Target, a MarR-type helix-turn-helix protein: MTTPDPDSLLAEQLLRFTRRMHRIQKRQIERAGLGVTPAQSRLLRTLAHYDAPPRMADLAERLEVVPRAVTTLVDGLEASGKVRRVPDPTNRRVIRIELTEDGHKAVRAVFAARRAAAEEVLAPLTDEQRTVLGGLLDALVDGVPEPAGRC

Starting minibinder: SSKGSKEADAKLLAEVRKLIRELRKAVRKAKNKQATADDDDDDEIFEKALRSVRKTVKKIYKAIKKSGASPKMTRKINYIIVIVILVLFDQFW

This is the structural model for those sequences.
């Protein structure tokens, strides 16, 4: 086989690549020794984007999951000492989620693991090929019509 | 470019949007399940989601083949498929 022909072949190639990405990312998180699931890792990364501790509802919206899923993730991370529930200073009925010192360490390790995963995924490519890939991804982002509104 | 071609384009795009919307619902359900998953369950949930995306992509290509849609619309839908794959699986990572 010398050349892939149809666009359906490209889509299939992307699906195989996505599976490889998932395996590599999961392995790099495991190598970091954090004892977090992929879903917990996403919650930690999401928390890192907030300047002030977000509410549970903010996390559910940002992650696009139901509130009970956020509760389950927070419970696990709290049990491992990476987050804590704190009352909102202006409304004590509202619970906010704060990274602990160990949580901040875990966030840094998660970002390092993601960087390691990216290097592993791209390892087969030369620097020139990586630059070509970057240009293609930019073209895809700029060329895709954006639907009205978010979500 | 004809009036008939524009109607075929619109019909194809509407079908594709419907398929993607249903796929997004399935992926959201999978993400909620992952909140309680252990490592083995996580792999199973991911693989099931991957199979759903593959099935939906096949349906979209069948719809493209059956349509009278323009080459411009076909190229647009191909870009949409690529972006959907990347966005949906980023949500698992």
């Amino acid at each position: 086989m010398t050349t892939p022909d149809p666009d359906s072949l490209l889509a299939e190639q992307l699906l195989r690549f996505t599976r490889r990405m998932h395996r590599i990312q999961k392995r790099q998180i495991e190598r970091a020794g954090l004892g977090v699931t992929p879903a917990q890792s996403r919650l930690l990364r999401t928390l890192a984007h907030y300047d002030a501790p977000p509410r549970m509802a903010d996390l559910a919206e940002r992650l696009e999951v139901v509130p009970r899923a956020v509760t389950t993730l927070v419970d696990g991370l709290e049990a491992s000492g990476k987050v804590r529930r704190v009352p909102d200073p202006t409304n004590r009925r509202v619970i906010r989620i704060e990274l602990t010192e160990d949580g901040h360490k875990a966030v840094r390790a998660v970002f390092a693991a993601r960087r390691a995963a990216a290097e592993e995924v791209l390892a087969p490519l030369t620097d020139e090929q990586r630059t070509v890939l970057g240009g293609l991804l930019d073209a895809l982002v700029d060329g895709v019509p954006e639907p009205a509104g978010r979500c | 470019s004809s009036k008939g071609s524009k109607e075929a384009d619109a019909k194809l795009l509407a079908e594709v949007r419907k398929l993607i919307r249903e796929l997004r619902k399935a992926v959201r359900k999978a993400k909620n399940k992952q909140a309680t998953a252990d490592d083995d369950d996580d792999d199973e949930i991911f693989e099931k989601a991957l199979r759903s995306v593959r099935k939906t992509v096949k349906k979209i290509y069948k719809a493209i083949k059956k349509s009278g849609a323009s080459p411009k619309m076909t190229r647009k839908i191909n870009y949409i498929i690529v972006i959907v794959i990347l966005v949906l699986f980023d949500q698992f990572w």

The site spans two regions of the target. A helix running from Asp7 to Glu30 meets the binder's second and third helices, while a patch from Leu63 to Leu73 meets the end of its first. Target Arg42 and Arg45 lie by the binder's C-terminus.

Every structure and binding outcome here is computed, not measured. Each design makes several swaps in the parent sequence, the best so far, so individual effects are uncertain. Swapped residues are the binder's, and the partners they touch are the target's.

## Design 1

Arg24 grazes Glu64, Asp43 pairs with Lys26, and Ile85 rests on Ala11, Leu14 and Leu15. Is R24I/D43I/I85L predicted to be worse at binding than the parent sequence?

Yes, it is worse. Ile43 touches Lys26 but cannot form a salt bridge, and Leu85 loses Leu14. Either loss could matter.

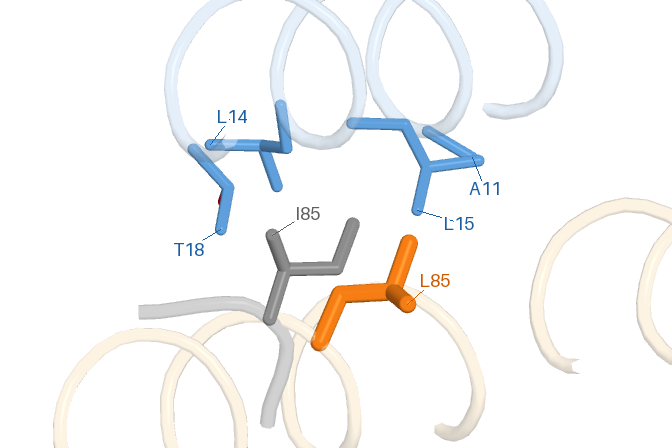
I85L beside target Ala11, Leu14 and Leu15, with the old side chain gray, the new one orange and the target blue. Each close-up shows one of several predicted models, with close polar atoms joined by dashes; the text goes by what most predictions agree on, which may be fewer bonds.

## Design 2

Lys31 hydrogen-bonds to Leu63's backbone, Phe46 covers Thr18, Arg19 and His22, and Gln91 hydrogen-bonds to Glu64. What would you anticipate from K31R/F46W/Q91E?

A predicted decline. Arg31 pairs with Glu64 instead and Trp46 keeps the old partners, but Glu91 brings negative charge near Glu64, a plausible penalty.

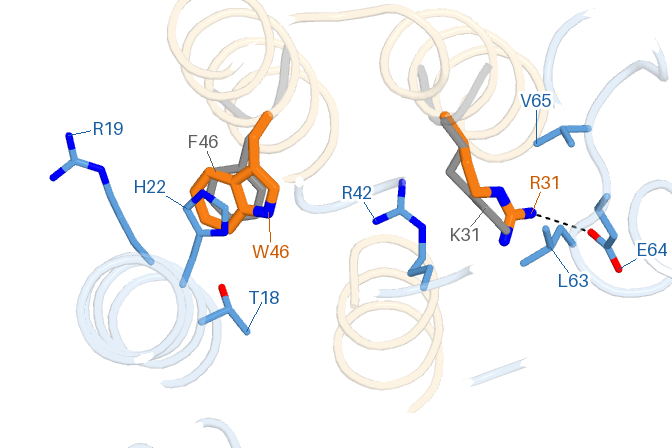
F46W and K31R with target Arg19, His22, Leu63 and Glu64.

## Design 3

Asn32 hydrogen-bonds to Val66's backbone and Phe92 to Arg42 through its own backbone; Lys76 has no lasting partner. Does N32M/F46M/K76R/F92I bind less well in the model?

Yes, less well. Arg76 reaches the target's tail, but both hydrogen bonds go and Met46 retains only His22, which may outweigh that gain.

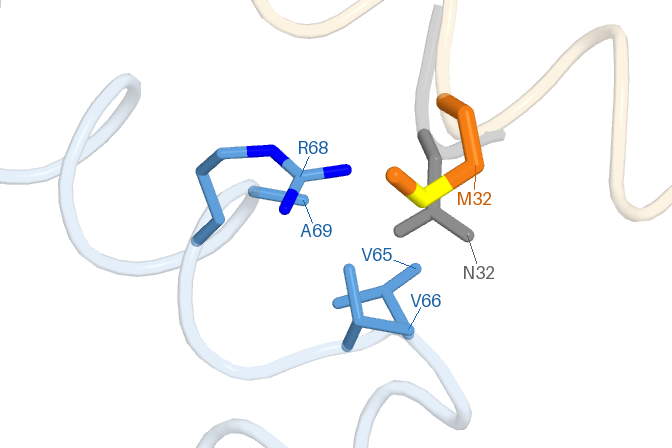
N32M near target Val65 and Val66.

## Design 4

Leu50 lies against Leu15 and Arg19, while Tyr61 covers Asp7, Ser8 and Ala11. Does N32F/L50Y/Y61S/Q91D weaken or strengthen predicted binding?

It weakens it. Tyr50 keeps both partners, and Asp91 pairs with Arg42, though close to acidic Glu64. Phe32 loses the Val66 hydrogen bond and little Ser61 reaches only Ser8, both likely costs.

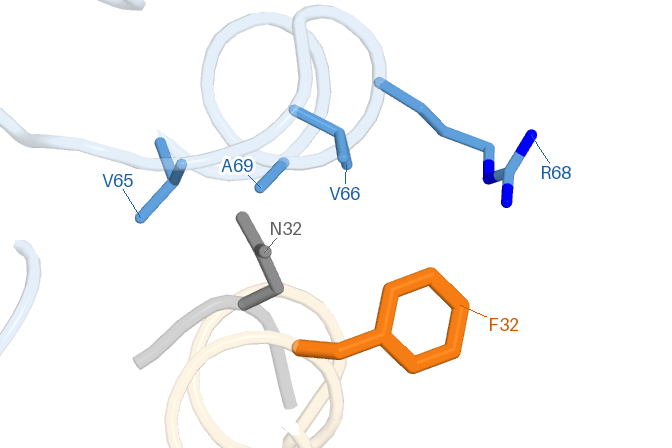
N32F near target Val65 and Val66.

## Design 5

Asp39 and Asp42 both contact Lys26, and Arg54 pairs with Glu12. Good or bad for binding: D39A/D42S/R54K?

Neither, the model says. Ala39 only brushes the target, Ser42 keeps Pro38, and Lys54 keeps Leu15. Two salt bridges vanish, suggesting that they are dispensable or offset by relieved repulsion at target Glu30 and Arg19.

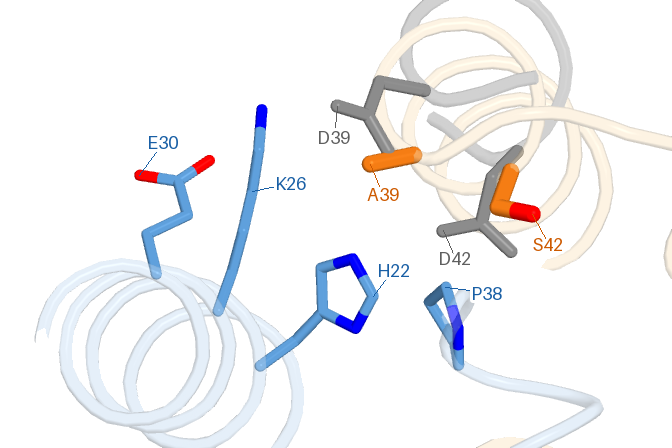
D39A and D42S near target Lys26, Glu30 and Pro38.

## Design 6

Gln34 hydrogen-bonds to Arg42, and Ala35 nestles against Ala69 and Leu73. Is K31R/Q34I/A35G/F46L expected to be worse at binding than the parent sequence?

No, it is about equivalent. Ile34 and Gly35 make only glancing contact, and Leu46 keeps just His22. Arg31's hydrogen bond to Glu64's backbone and a new salt bridge from binder Asp90 to target Arg42 may compensate.

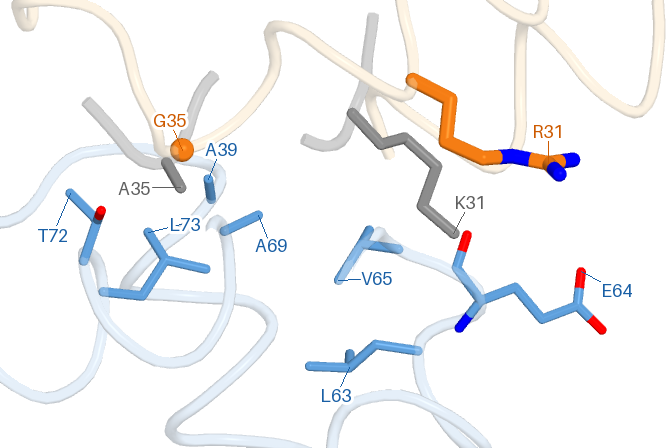
K31R and A35G with target Glu64, Val65, Ala69 and Leu73.

## Design 7

Lys31 and Ala35 face the Leu63–Leu73 patch, while Asp43 and Arg54 form salt bridges. What would you anticipate from K31I/A35L/D43R/R54K?

A decline in computed binding. Leu35 touches more of the target, but Ile31 loses the hydrogen bond and both bridges disappear. Arg43 finds no partner, perhaps repelled by Lys26.

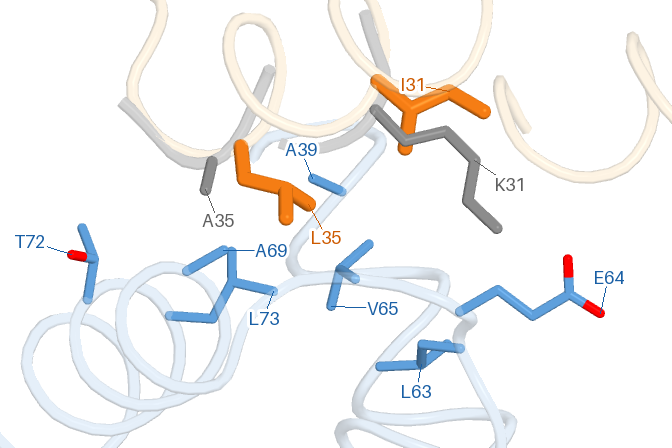
A35L and K31I with target Leu63, Val65, Ala69 and Leu73.

## Design 8

Asp39 and Asp43 engage Lys26, Glu47 pairs with Arg19, and Gln91 reaches Glu64. Is D39N/D43P/E47D/Q91L predicted to bind less well?

Yes, less well. Asp47 preserves its salt bridge, but Leu91 loses Glu64, and Asn39 and Pro43 both disengage. Proline may distort the second helix.

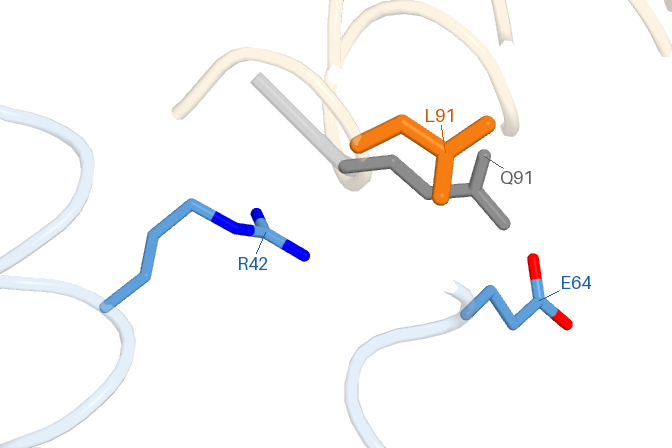
Q91L with target Arg42 and Glu64.

## Design 9

Thr36 leans on Thr72, near the hydrogen bonds that Lys31 and Gln34 make. Does K31A/Q34D/T36A/D39E weaken or strengthen modelled binding?

It weakens it. Ala36 shifts to Ala69 and Glu39 leaves Lys26 for Thr37. Neither Ala31 nor Asp34 keeps its hydrogen bond, probably loosening the first helix's hold.

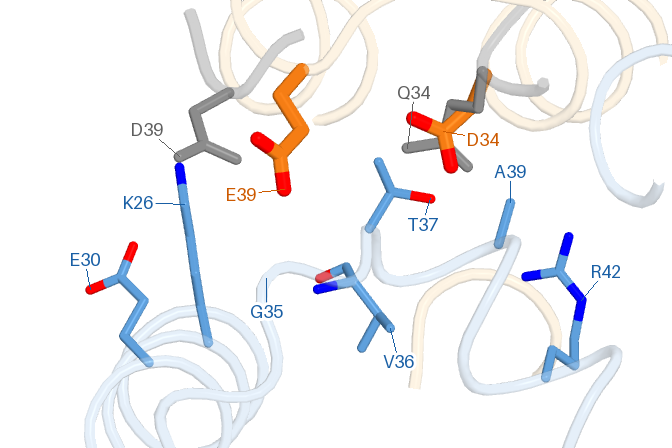
D39E and Q34D near target Lys26, Thr37 and Arg42.

## Design 10

Ala35 touches Ala69 and Leu73, Leu50 touches Leu15 and Arg19, and Phe89 sits on Thr18. Good or bad for binding: A35F/D39E/L50E/F89Y?

Very bad, by prediction. Phe35 and Tyr89 both gain partners, and Glu50 pairs with Arg19 while losing Leu15. More contact need not mean better fit: the added bulk may crowd the interface, and glutamate is a poor match for leucine.

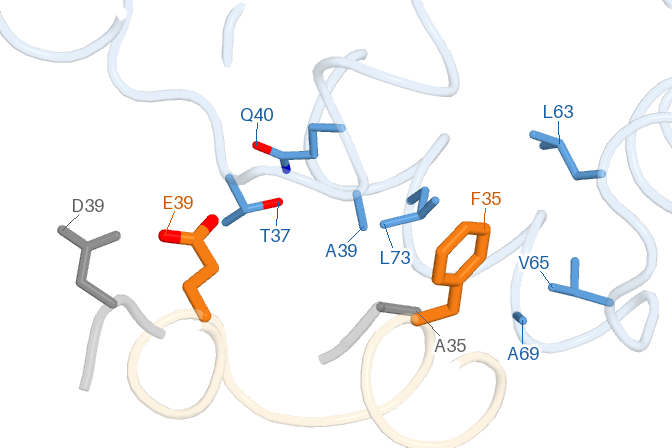
A35F and D39E with target Thr37, Val65, Ala69 and Leu73.

## Design 11

Arg28 skims Glu64, Asp43 pairs with Lys26, and Phe92's backbone bonds to Arg42. Is R28S/D43E/F92Q predicted to be worse at binding than the parent sequence?

No, it is comparable. Ser28 gives up little, Glu43 finds replacement partners in His22 and Arg23, and Gln92 keeps the backbone bond, which evidently needs no ring.

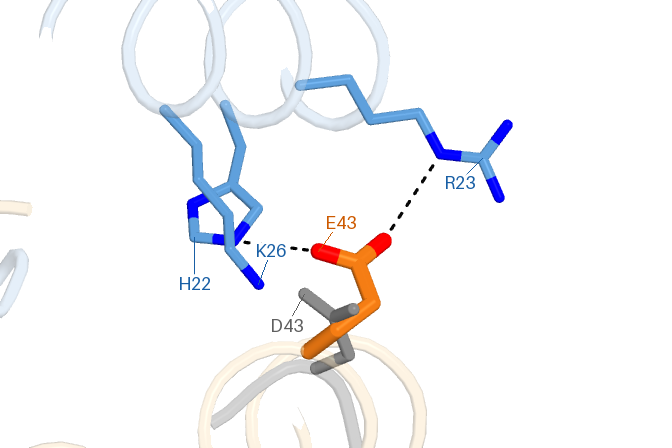
D43E with target His22, Arg23 and Lys26.

## Design 12

Asp42 touches Lys26 and Pro38, while terminal Trp93 lies against Gln25 and Arg114. What would you anticipate from K31R/T36S/D42G/W93Q?

Essentially no predicted change. Ser36 and Gly42 largely let go, and Gln93 keeps only a backbone bond to Arg45. Arg31's salt bridge with Glu64 may compensate, or the lost contacts may be worth little.

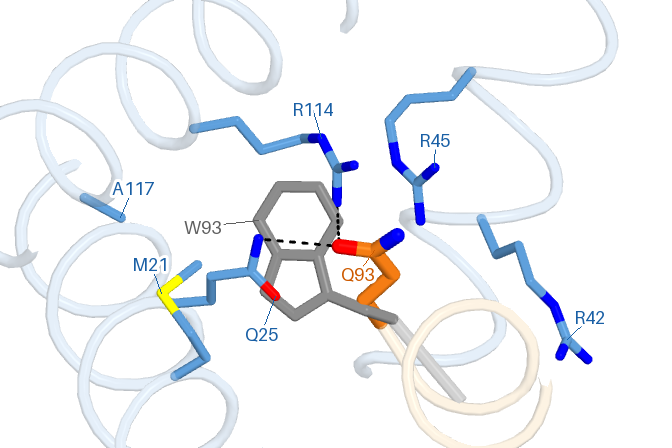
W93Q near target Gln25, Arg45 and Arg114.

## Design 13

Tyr61 hydrogen-bonds to Asp7's backbone, Phe46 spans Thr18 to His22, and Tyr79 has no regular partner. Does F46M/Y61W/Y79L bind less well in the model?

Yes, less well. Leu79 stays free, Met46 again holds only His22, and Trp61 moves to Asp5 and Ser8. Like serine earlier, tryptophan misses Asp7, suggesting that tyrosine's reach and hydroxyl matter.

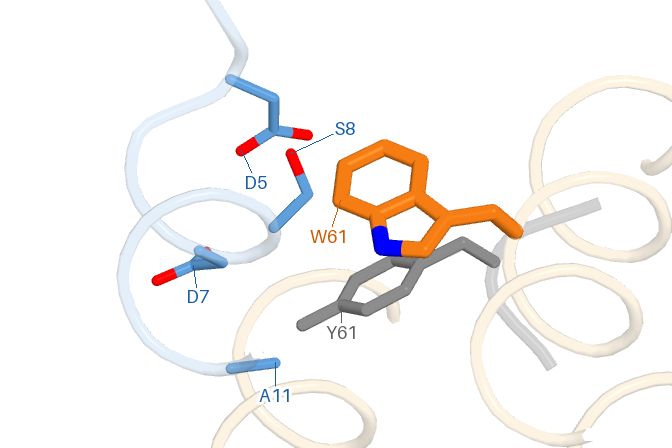
Y61W with target Asp5, Asp7, Ser8 and Ala11.

## Design 14

Asn32 and Thr36 hold Val66 and Thr72, while Phe92 and Trp93 contact Arg42 and Gln25, respectively. Does N32F/T36Q/F92E/W93S weaken or strengthen predicted binding?

It weakens it. Glu92 pairs with Arg45 and Arg114, but Ser93 hardly makes contact. Gln36 disengages and binder residues 31, 32 and 34 lose their hydrogen bonds, so the first helix probably pays the price.

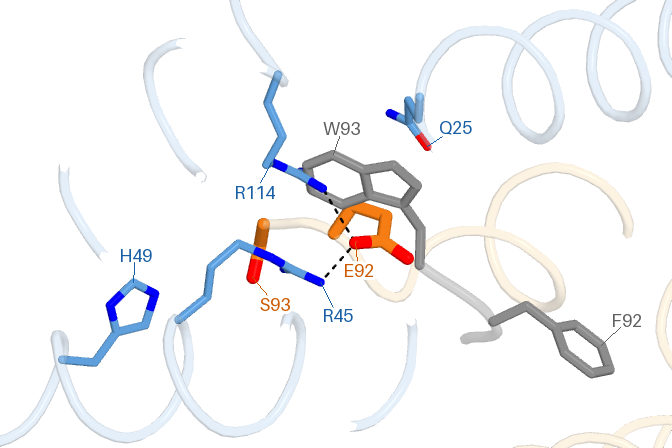
W93S and F92E near target Gln25, Arg45 and Arg114, with the old binder overlaid on the new pose.

## Design 15

Along the second helix, Asp42, Phe46 and Arg54 meet Lys26, Arg19 and Glu12, respectively. Good or bad for binding: D42W/F46L/R54V/F92Y?

Bad, as computed. Those three contacts go, although Trp42 gains His22 and Tyr92 reaches Thr18. Similar losses were tolerated earlier, so the new bulk may be responsible, displacing binder Lys31 and Gln34 from their partners.

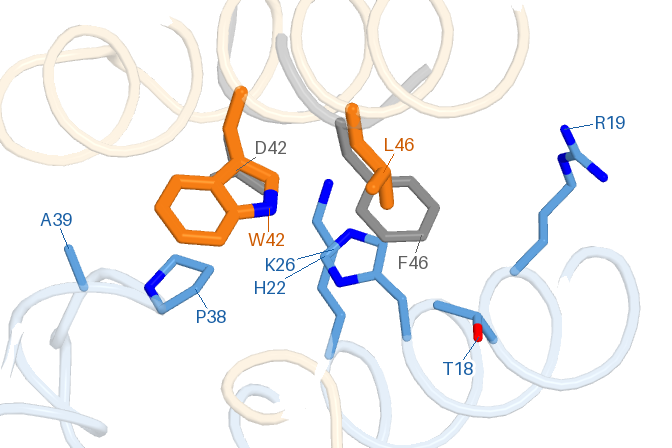
D42W and F46L with target His22, Lys26 and Pro38.

## Design 16

Lys76 and Asp90 have no stable partners, and Trp93 contacts Gln25, Arg45 and Arg114. Is K76Y/D90Q/W93M predicted to be worse at binding than the parent sequence?

No, it is better, and becomes the new parent sequence. Flexible Met93 settles against Met21, His22 and Gln25, with backbone bonds to Arg45 and Arg114. That fit is a likely reason, though Tyr76 and Gln90, still without partners, could help indirectly.

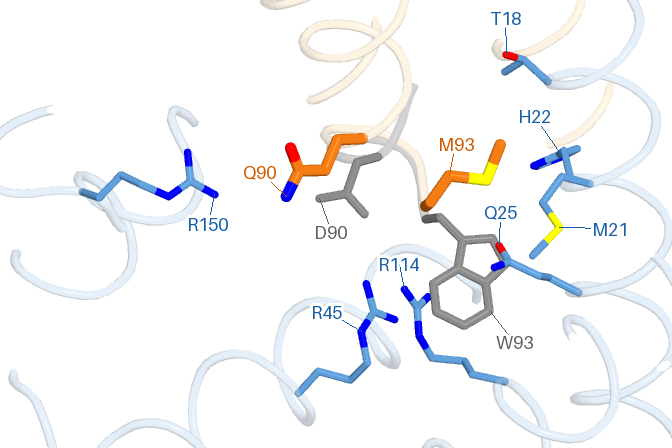
W93M and D90Q near target Met21, His22, Gln25 and Arg114.

## Design 17

Thr36 touches Thr72, Asp39 sits near like-charged Glu30, Asp43 pairs with Lys26, and Phe89 rests on Thr18. What would you anticipate from T36S/D39N/D43Q/F89S?

A predicted improvement, and these swaps also join the parent sequence. Ser36 just grazes Thr72, but Asn39 hydrogen-bonds to Glu30, Gln43 to His22 and Ser89 to Thr18. Trading repulsion for well-placed polar bonds plausibly helps. D39N also appeared in the weaker design 8, so context counts.

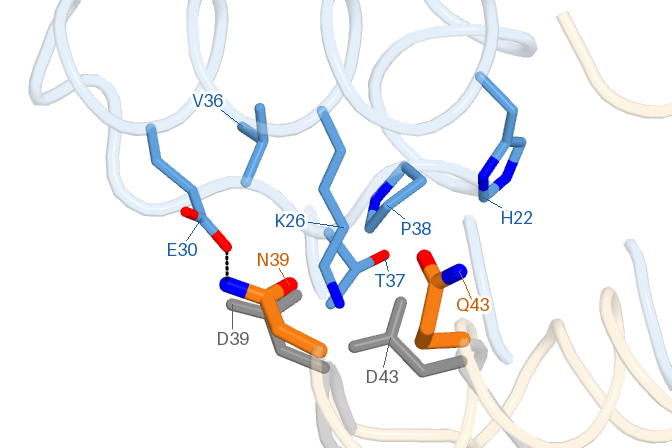
D39N and D43Q with target His22, Lys26 and Glu30.

## Design 18

Ala35 touches Ala69 and Leu73, Asp40 is free, Phe46 now covers Arg19 and His22, and Ile85 meets Ala11, Leu14 and Leu15. Is A35V/D40S/F46W/I85M expected to bind less well?

Yes, far less well. Val35 adds Thr72, Ser40 stays free, Trp46 trades Arg19 for Thr18, and Met85 keeps its partners. These contacts do not explain so large a drop, though every enlargement of Ala35 has accompanied a decline.

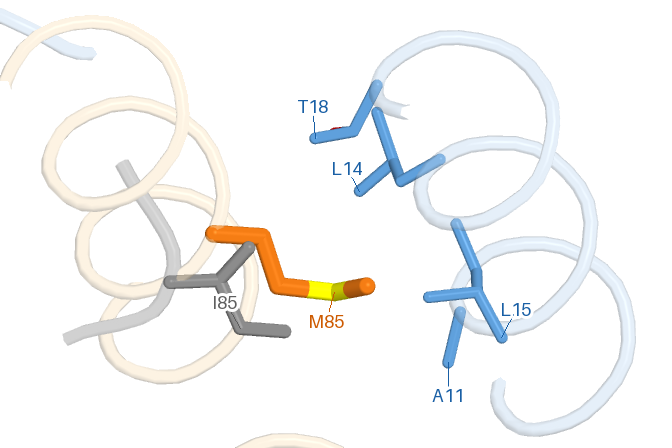
I85M with target Ala11, Leu14 and Leu15.

## What the target wants

The best is design 17, which carries T36S/D39N/D43Q/K76Y/F89S/D90Q/W93M and is predicted to bind far better than the start, with a confidently modelled interface.

Final sequence: SSKGSKEADAKLLAEVRKLIRELRKAVRKAKNKQASADNDDDQEIFEKALRSVRKTVKKIYKAIKKSGASPKMTRYINYIIVIVILVLSQQFM

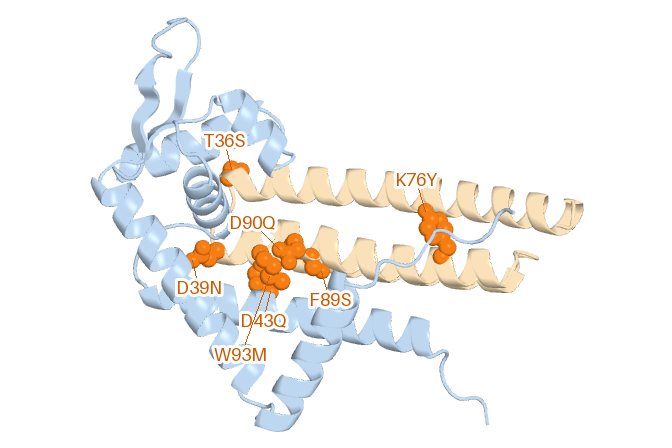
The final complex, with the target pale blue, the binder pale orange and changed side chains as orange spheres.

Along the target's Asp7–Glu30 helix, the predictions favor keeping binder Tyr61 by Asp7, hydrophobic Ile85 and Leu50 around Leu14, Leu15 and Arg19, and Phe46 by His22, although leucine there was once tolerated. They also favor neutral hydrogen-bonding side chains at binder positions 39, 43 and 89 and a flexible methionine at 93, though each arrived with other swaps.

Against the target's Leu63–Leu73 patch, they favor a long, basic residue at binder position 31, asparagine at 32 and a small residue at 35. Binder position 42 tolerates small replacements. The models argue against bulk at 35 or 42, proline or positive charge at 43, and an acid at 91 beside target Glu64. Extra contacts alone do not reliably improve predicted binding.